# Swap by Swap: A Nanobody Against a Clp R Domain

The target is a Clp R domain-containing protein.

Target sequence: MSLSEKSKALKGVAVAEARRLGHRYVGTEHLLLAVCLADDTRVRNALLSLDLDPDDLRSQVDAFLISSTKLESNEVIPVSPRALKALDNAALEAEEADAGKAEPEHVLLALMQDGEGVASRVLEVFGIDYASIRTALRGSG

Starting nanobody, with both chains numbered sequentially as shown: DVQLVESGGGLVQPGGSLRLSCAASESISGILALAWYRQGPGEQRELVAVILLDGRTYYADSVKGRFTISRDNAKNMVYLLMSNLRPEDTAVYYCNRPGRKPWGQGTQVTVSS

The two are predicted to dock like this:
Amino acid sequence: MSLSEKSKALKGVAVAEARRLGHRYVGTEHLLLAVCLADDTRVRNALLSLDLDPDDLRSQVDAFLISSTKLESNEVIPVSPRALKALDNAALEAEEADAGKAEPEHVLLALMQDGEGVASRVLEVFGIDYASIRTALRGSG
Amino acid sequence: DVQLVESGGGLVQPGGSLRLSCAASESISGILALAWYRQGPGEQRELVAVILLDGRTYYADSVKGRFTISRDNAKNMVYLLMSNLRPEDTAVYYCNRPGRKPWGQGTQVTVSS
């Protein structure tokens, strides 16, 4: 598949976040939390270049989501069609950037490109749009 | 670098109304999100309301139906209209761009009989 090992790991983190929050599906919001929890230098540096405190952003994204009783470890939590589409689009972002396999920054770009997903709506609250994050990721770097 | 200055706080009785103002030093017509936060005595600062450039709004559950955020890009102003105020709304209120620093001095709102 077109996902790097770091990007493949994001699905597992997103499942853990959905379970923690008591959600019975993995949505784009859980992929966003996974990207925030990933220790990815390129994503962190892009956020800092936009004057965003990465630790504060993660906390505020988490607080934006409604939580309930944590799901049991044996419950299967399916990935939603929208979240699967975002992962497919991350591979396209990497290909268009001539970057090889999709890295966490390409997952972030794909989440922003989907204007109907919960992840993009949350990021809009922080004044982040696709163009600004794309430029920050592709700066002098 | 835009500066945001809060005003309009004061002492008000429970059930009362108050309008907070936030004056920007520069144009806000290109700023995608502006927000009000508050910090009560001994509490962490919390998000109260957000308004996006396209007019969409988001509110904390504790203030939904009672508070209204608005922005006037032509006057470089953001407002928070607070209705049906309760003692627990007592706090210093801050205006800021979400996720950004520094914070202004804020404006004190005190709800007491």

Every structure and every effect on binding described here was computed by a prediction model; none was measured in a laboratory.

## Trial 1. Valine 50 to tryptophan, lysine 101 to arginine

Two swaps were made in the nanobody: valine 50 to tryptophan in CDR2, and lysine 101 to arginine in CDR3. The pair was expected to be a weaker binder than the starting design, which stayed the running best. Neither version could be placed on the target with confidence, so no contact explains the drop. The first swap added a large aromatic ring, while the second kept the positive charge.

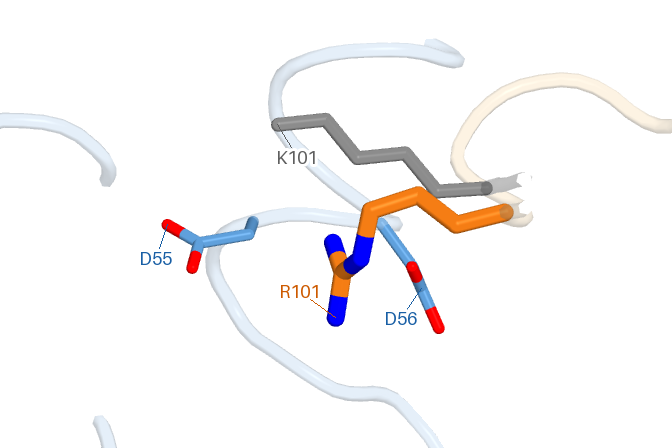
Lysine 101 to arginine, near target Asp55 and Asp56, with the old side chain gray, the new one orange, the target's residues blue, and the old binder laid onto the new pose. Each close-up shows one of several predicted models, with close polar atoms joined by dashes; some don't hold up in repeat predictions, and the text doesn't count them.

## Trial 2. Leucine 32 to serine, arginine 56 to tyrosine

Leucine 32 to serine in CDR1 was paired with arginine 56 to tyrosine in CDR2. Again the prediction was for weaker binding, and the starting design was kept. One swap replaced a greasy side chain with a small polar one; the other removed a positive charge. With no trustworthy placement before or after, the loss can't be assigned to either.

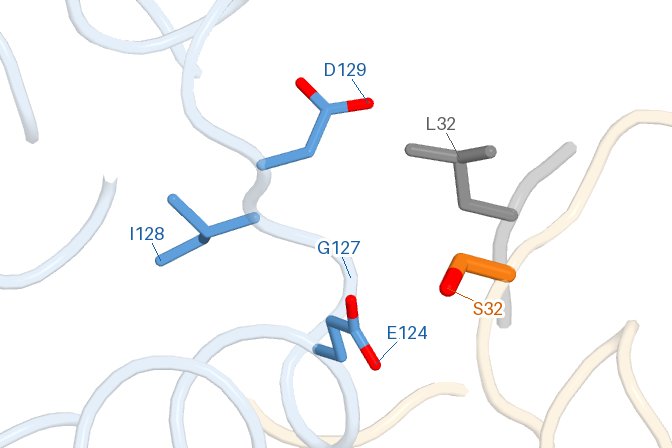
Leucine 32 to serine, with target Glu124, Gly127, Ile128 and Asp129.

## Trial 3. Arginine 56 to asparagine

This trial made one swap, arginine 56 to asparagine in CDR2. It was expected to be a weaker binder, so arginine remained. Because the swap stood alone, the drop belongs to it. The placement was still uncertain, but losing a positive charge may have hurt, since the target carries many acidic residues.

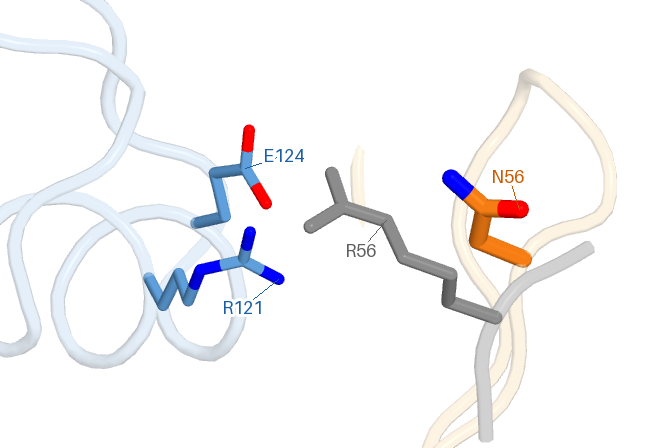
Arginine 56 to asparagine, with target Arg121 and Glu124.

## Trial 4. Leucine 32 to asparagine, proline 98 to leucine

Here leucine 32 became asparagine in CDR1 and proline 98 became leucine in CDR3. The model ranked the pair below the running best, predicting weaker binding, and neither swap was carried forward. Leucine at 98 is still hydrophobic but lacks proline's rigid ring. No confident pose shows whether that mattered, or whether the polar residue at 32 did.

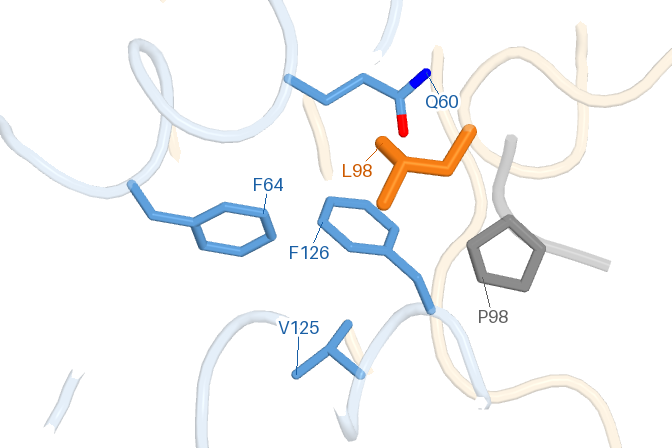
Proline 98 to leucine, with target Gln60, Phe64, Val125 and Phe126.

## Trial 5. Leucine 32 to alanine, valine 50 to phenylalanine

The swaps were leucine 32 to alanine and valine 50 to phenylalanine, trimming CDR1 while enlarging CDR2. Weaker binding was predicted once more, and the starting design stood. Both new residues are hydrophobic, so greasiness alone was evidently not enough. The contacts remained unresolved and offer no further reason.

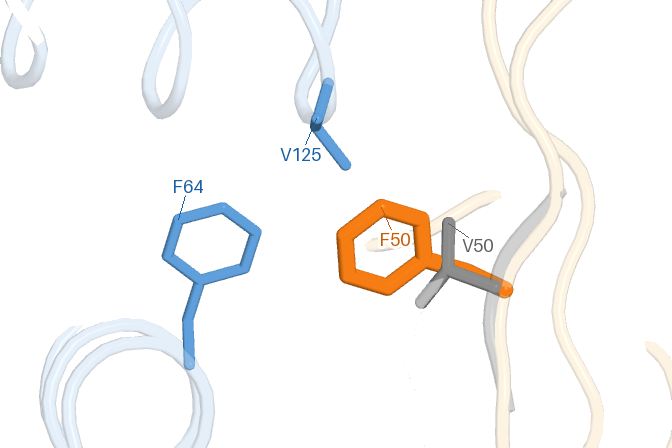
Valine 50 to phenylalanine, near target Phe64 and Val125, with the old binder laid onto the new pose.

## Trial 6. Leucine 32 to proline, valine 50 to leucine

Leucine 32 to proline came together with valine 50 to leucine. This design, too, was expected to bind less well than the running best, which did not change. Proline restricts the backbone, which may have disturbed the CDR1 loop, but without a reliable pose that is only a possibility.

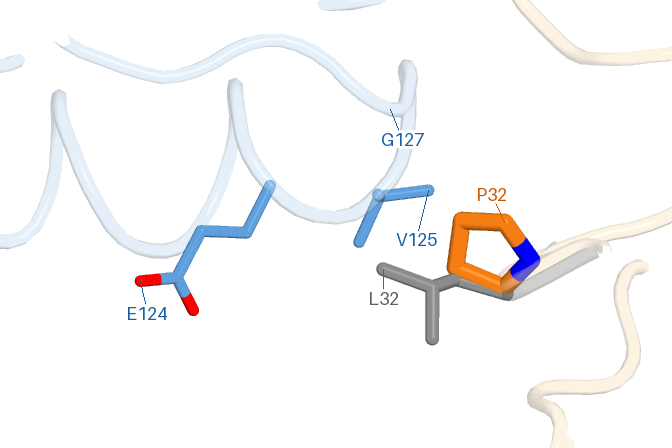
Leucine 32 to proline, near target Glu124, Val125 and Gly127, with the old binder laid onto the new pose.

## Trial 7. Valine 50 to alanine, tyrosine 58 to serine

Both swaps fell in CDR2: valine 50 to alanine and tyrosine 58 to serine. The result was a predicted weaker binder, and the starting design was retained. Each swap removed side-chain bulk, and the second also removed an aromatic ring. No interface was resolved well enough to say which loss counted.

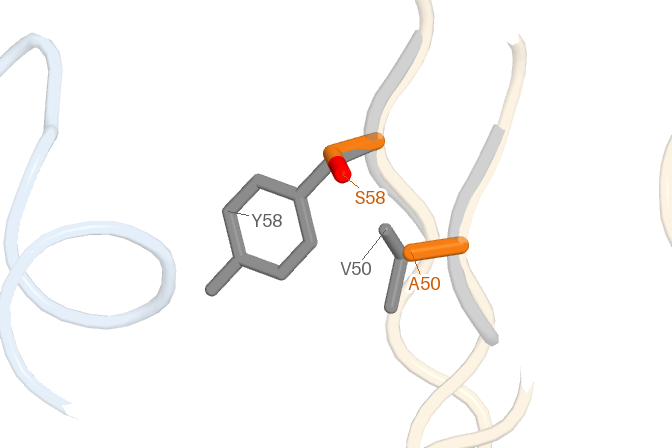
Tyrosine 58 to serine and valine 50 to alanine, with the old binder laid onto the new pose and no target residue close enough to be drawn.

## Trial 8. Glycine 99 to valine, lysine 101 to arginine

Two CDR3 swaps were combined: glycine 99 to valine and lysine 101 to arginine. The pair was expected to be a far stronger binder, and it became the running best. A confident interface now appeared. Val99 sat against the target's Leu52, Asp56, Leu57 and Phe126, and its backbone hydrogen-bonded to the backbone of Asp53. Arg101 formed a salt bridge with Asp53. Glycine has no side chain to fill a greasy pocket, which probably explains part of the gain, though the two swaps were not separated.

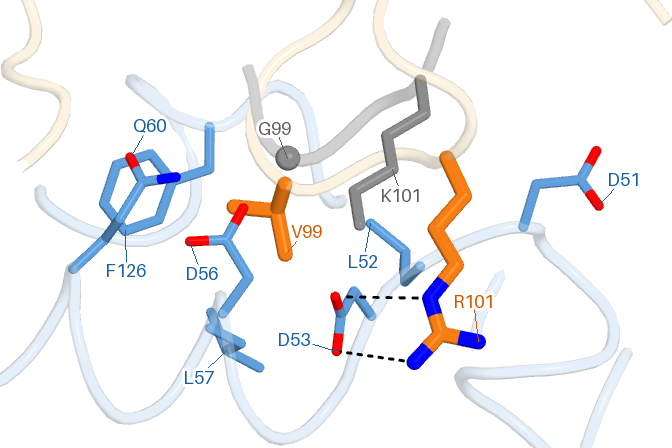
Glycine 99 to valine and lysine 101 to arginine, with target residues including Leu52, Asp53, Leu57 and Phe126.

## Trial 9. Valine 99 to isoleucine

The single swap was valine 99 to isoleucine. It was expected to be a weaker binder, so valine stayed. Isoleucine kept the hydrophobic contacts and added one with the target's Gln60, but the backbone hydrogen bond to Asp53 disappeared. The binder's Tyr37 also let go of Gln60, and its Asp54 came near Glu124, a like charge. The extra carbon was perhaps slightly too bulky for this site.

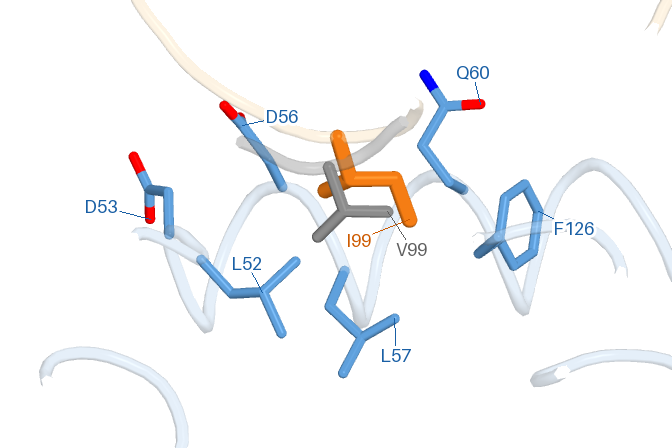
Valine 99 to isoleucine, with target residues including Leu52, Asp53, Leu57, Gln60 and Phe126.

## Trial 10. Leucine 32 to asparagine, proline 98 to valine

Leucine 32 to asparagine returned, this time with proline 98 to valine. The prediction was for a much weaker binder, and both swaps were dropped. Leu32 had rested against the target's Gly127 and Asp129; Asn32 kept only a faint contact with Gly127. Val98 still met Phe126, as Pro98 had. The shorter polar side chain at 32 may therefore be the larger problem, but the pair does not prove it.

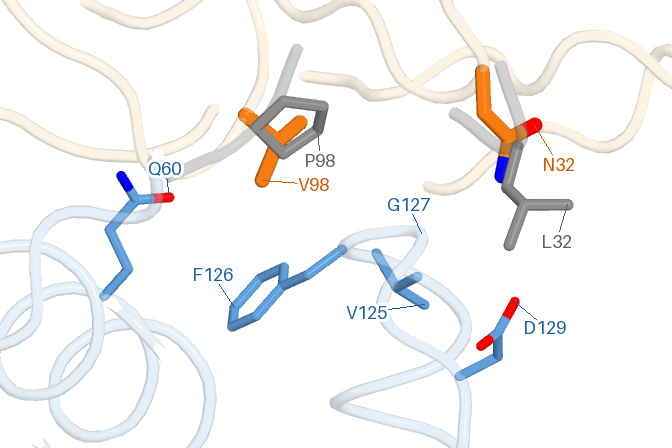
Proline 98 to valine and leucine 32 to asparagine, with target residues including Phe126, Gly127 and Asp129.

## Trial 11. Alanine 33 to arginine, arginine 56 to threonine

Alanine 33 became arginine in CDR1, and arginine 56 became threonine in CDR2. This was expected to be a much weaker binder, leaving the running best unchanged. Before the swaps, Ala33 lightly touched the target's Val125, Phe126 and Gly127, while Arg56 made a salt bridge with Glu124. Afterward neither position had a reliable placement. Threonine cannot replace that charge pairing, a likely but unisolated part of the loss.

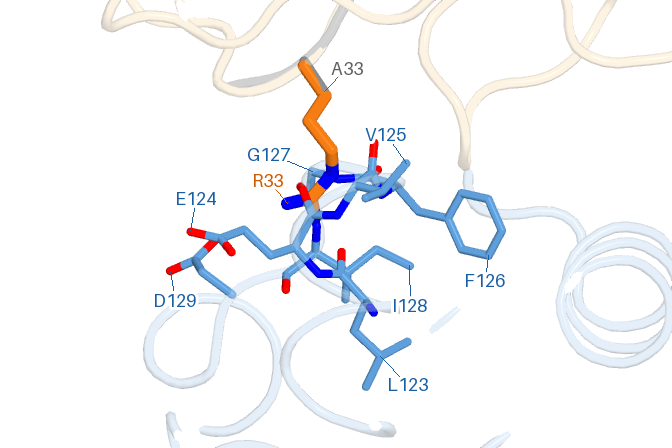
Alanine 33 to arginine, with target residues including Glu124, Val125, Phe126 and Gly127, and the variant laid onto the earlier design's pose.

## Trial 12. Valine 50 to methionine, tyrosine 58 to phenylalanine

The CDR2 swaps were valine 50 to methionine and tyrosine 58 to phenylalanine. Together they were expected to make a stronger binder and became the running best. Val50 had touched the target's Val125; Met50 instead met Phe64 and Phe126. Phe58 kept Tyr58's contact with Phe64. The binder's Leu32, Ala33 and Leu52 all now rested on Val125. Methionine's long, flexible, greasy side chain plausibly suits two aromatic rings, though either swap could have contributed.

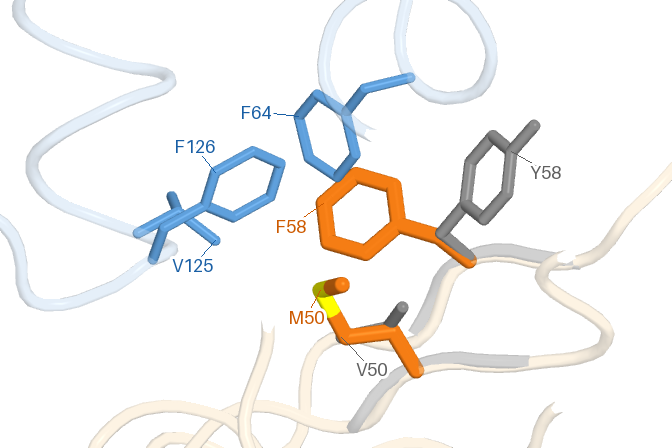
Valine 50 to methionine and tyrosine 58 to phenylalanine, near target Phe64, Val125 and Phe126, with the old binder laid onto the new pose.

## Trial 13. Alanine 33 to serine

Only alanine 33 was changed, to serine. Weaker binding was predicted, and alanine was kept. Ala33 had made a hydrophobic contact with the target's Val125; Ser33 hydrogen-bonded to that residue's backbone instead. Elsewhere, the backbone hydrogen bond from Val99 to Gln60 was lost. The new polar bond apparently did not repay what was given up.

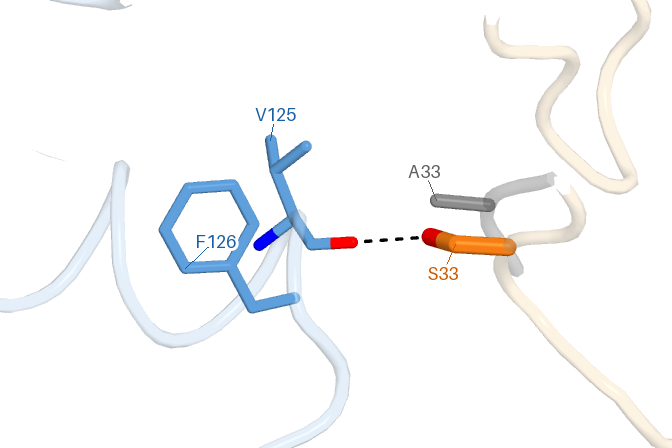
Alanine 33 to serine, with target Val125 and Phe126.

## Trial 14. Valine 99 to leucine

Valine 99 was swapped for leucine. The variant was expected to be a much weaker binder, and valine remained. Val99 had touched Leu52, Asp56, Leu57, Phe126 and Ile128 on the target, with backbone hydrogen bonds to Asp53 and Gln60. With leucine, no dependable placement survived. As with isoleucine, the likely difficulty is size, since all three side chains are hydrophobic.

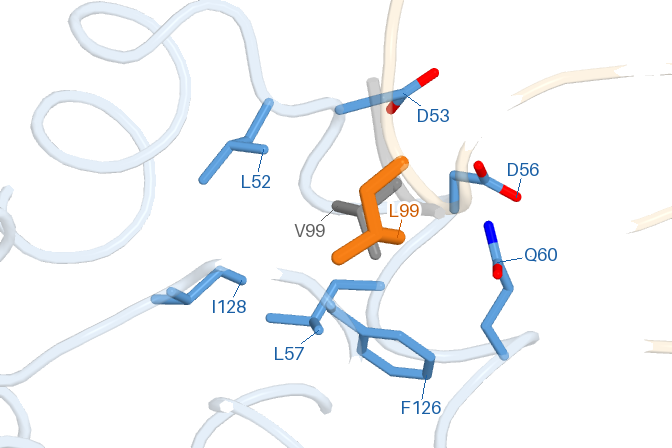
Valine 99 to leucine, with target residues including Leu52, Asp53, Leu57, Gln60 and Phe126.

## Trial 15. Alanine 33 to valine

This swap took alanine 33 to valine. It was expected to be a far weaker binder, so the running best held. Val33 kept the target's Val125 and gained Phe126, yet other contacts suffered: Leu32 left Val125, and Val99 lost both Ile128 and its backbone hydrogen bond to Gln60. The added bulk probably shifted its neighbors, costing more than it gained.

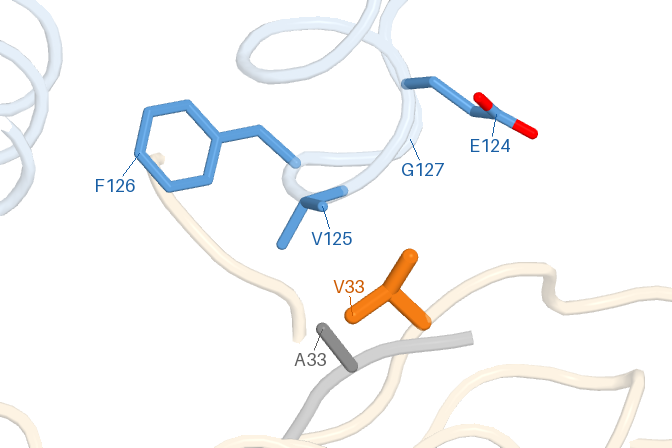
Alanine 33 to valine, with target Glu124, Val125, Phe126 and Gly127.

## Trial 16. Proline 98 to aspartate, arginine 100 to leucine

Two CDR3 residues changed: proline 98 to aspartate and arginine 100 to leucine. A much weaker binder was predicted, and neither swap was kept. Pro98 had rested on the target's Phe126. Arg100 had touched Leu52, and its side chain had hydrogen-bonded to the backbones of Phe126 and Gly127. No confident contact remained at either position. Leucine cannot form those hydrogen bonds, and that may account for some of the loss.

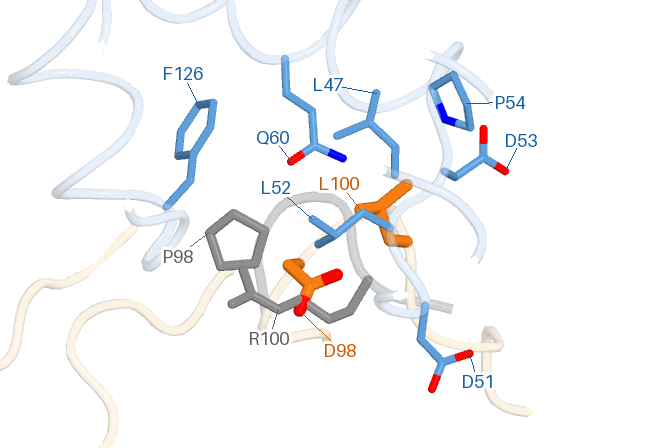
Arginine 100 to leucine and proline 98 to aspartate, with target residues including Leu52, Gln60 and Phe126, and the variant laid onto the earlier design's pose.

## Trial 17. Leucine 32 to glutamine

Leucine 32 was replaced by glutamine, with nothing else altered. The variant was expected to be a stronger binder and became the running best. Leu32 had touched the target's Val125; Gln32 touched both Val125 and Gly127, although Ala33 lost its own contact with Val125. Glutamine is longer than asparagine, which may let it keep its reach while being polar.

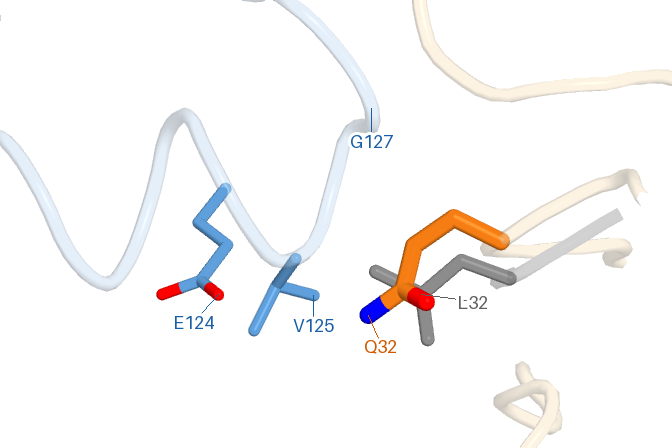
Leucine 32 to glutamine, with target Glu124, Val125 and Gly127.

## Trial 18. Glutamine 32 to lysine, arginine 100 to tryptophan

The last pair was glutamine 32 to lysine and arginine 100 to tryptophan. It was expected to be a far weaker binder, so the running best survived. Lys32 gained a salt bridge with the target's Glu124, but Trp100 lost the hydrogen bond to Gly127's backbone, keeping the one to Phe126. Met50 also lost Phe126, and Leu52 lost Val125. Tryptophan lacks arginine's charge and has less hydrogen-bonding capacity, a probable weakness here.

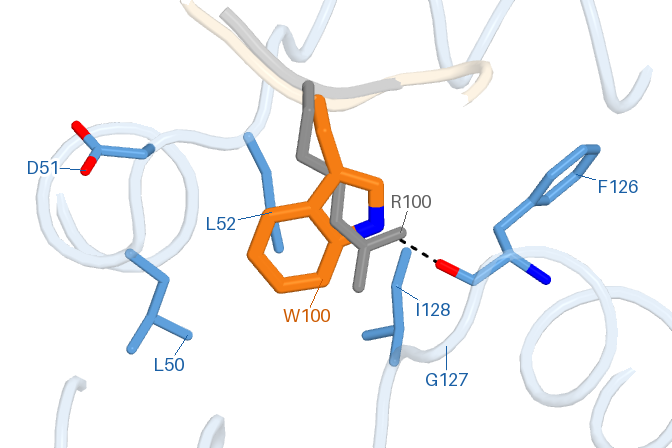
Arginine 100 to tryptophan, with target residues including Leu52, Phe126, Gly127 and Ile128.

## The overall best

The best design was the one from trial 17, expected to be a far stronger binder than the start. It carries Gln32, Met50, Phe58, Val99 and Arg101.

Final nanobody sequence: DVQLVESGGGLVQPGGSLRLSCAASESISGIQALAWYRQGPGEQRELVAMILLDGRTFYADSVKGRFTISRDNAKNMVYLLMSNLRPEDTAVYYCNRPVRRPWGQGTQVTVSS

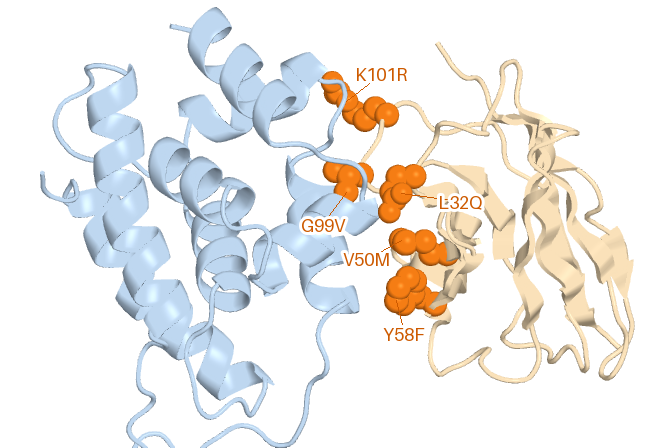
The whole final complex, with the target pale blue, the binder pale orange, and the side chains that differ from the start shown as orange spheres.

## What this target wants from a binder

The predictions favor a compact hydrophobic residue at binder position 99, set among the target's Leu52, Leu57, Phe126 and Ile128. Valine did best there; isoleucine and leucine both ranked lower. Beside it, arginine at 100 is favored for hydrogen bonds to the backbones of Phe126 and Gly127, though both of its replacements were tested alongside other swaps. Arginine at 101 suits the acidic stretch around Asp51 and Asp53, but its gain came only together with Val99.

In CDR2, the predictions favor methionine at 50 and phenylalanine at 58 against Phe64 and Phe126, as a pair whose shares are unknown. Arg56 is best left alone: every replacement ranked lower, although the final model shows no clear contact for it.

In CDR1, position 32 favors glutamine, long and polar, while position 33 favors small alanine. Proline at 98, resting on Phe126, also seems worth keeping, though its replacements were never tested alone.

What to avoid, on these predictions, is extra bulk at 33 or 99, and the loss of positive charge near the target's acidic residues. A new contact is not enough by itself: several swaps gained one and still ranked lower.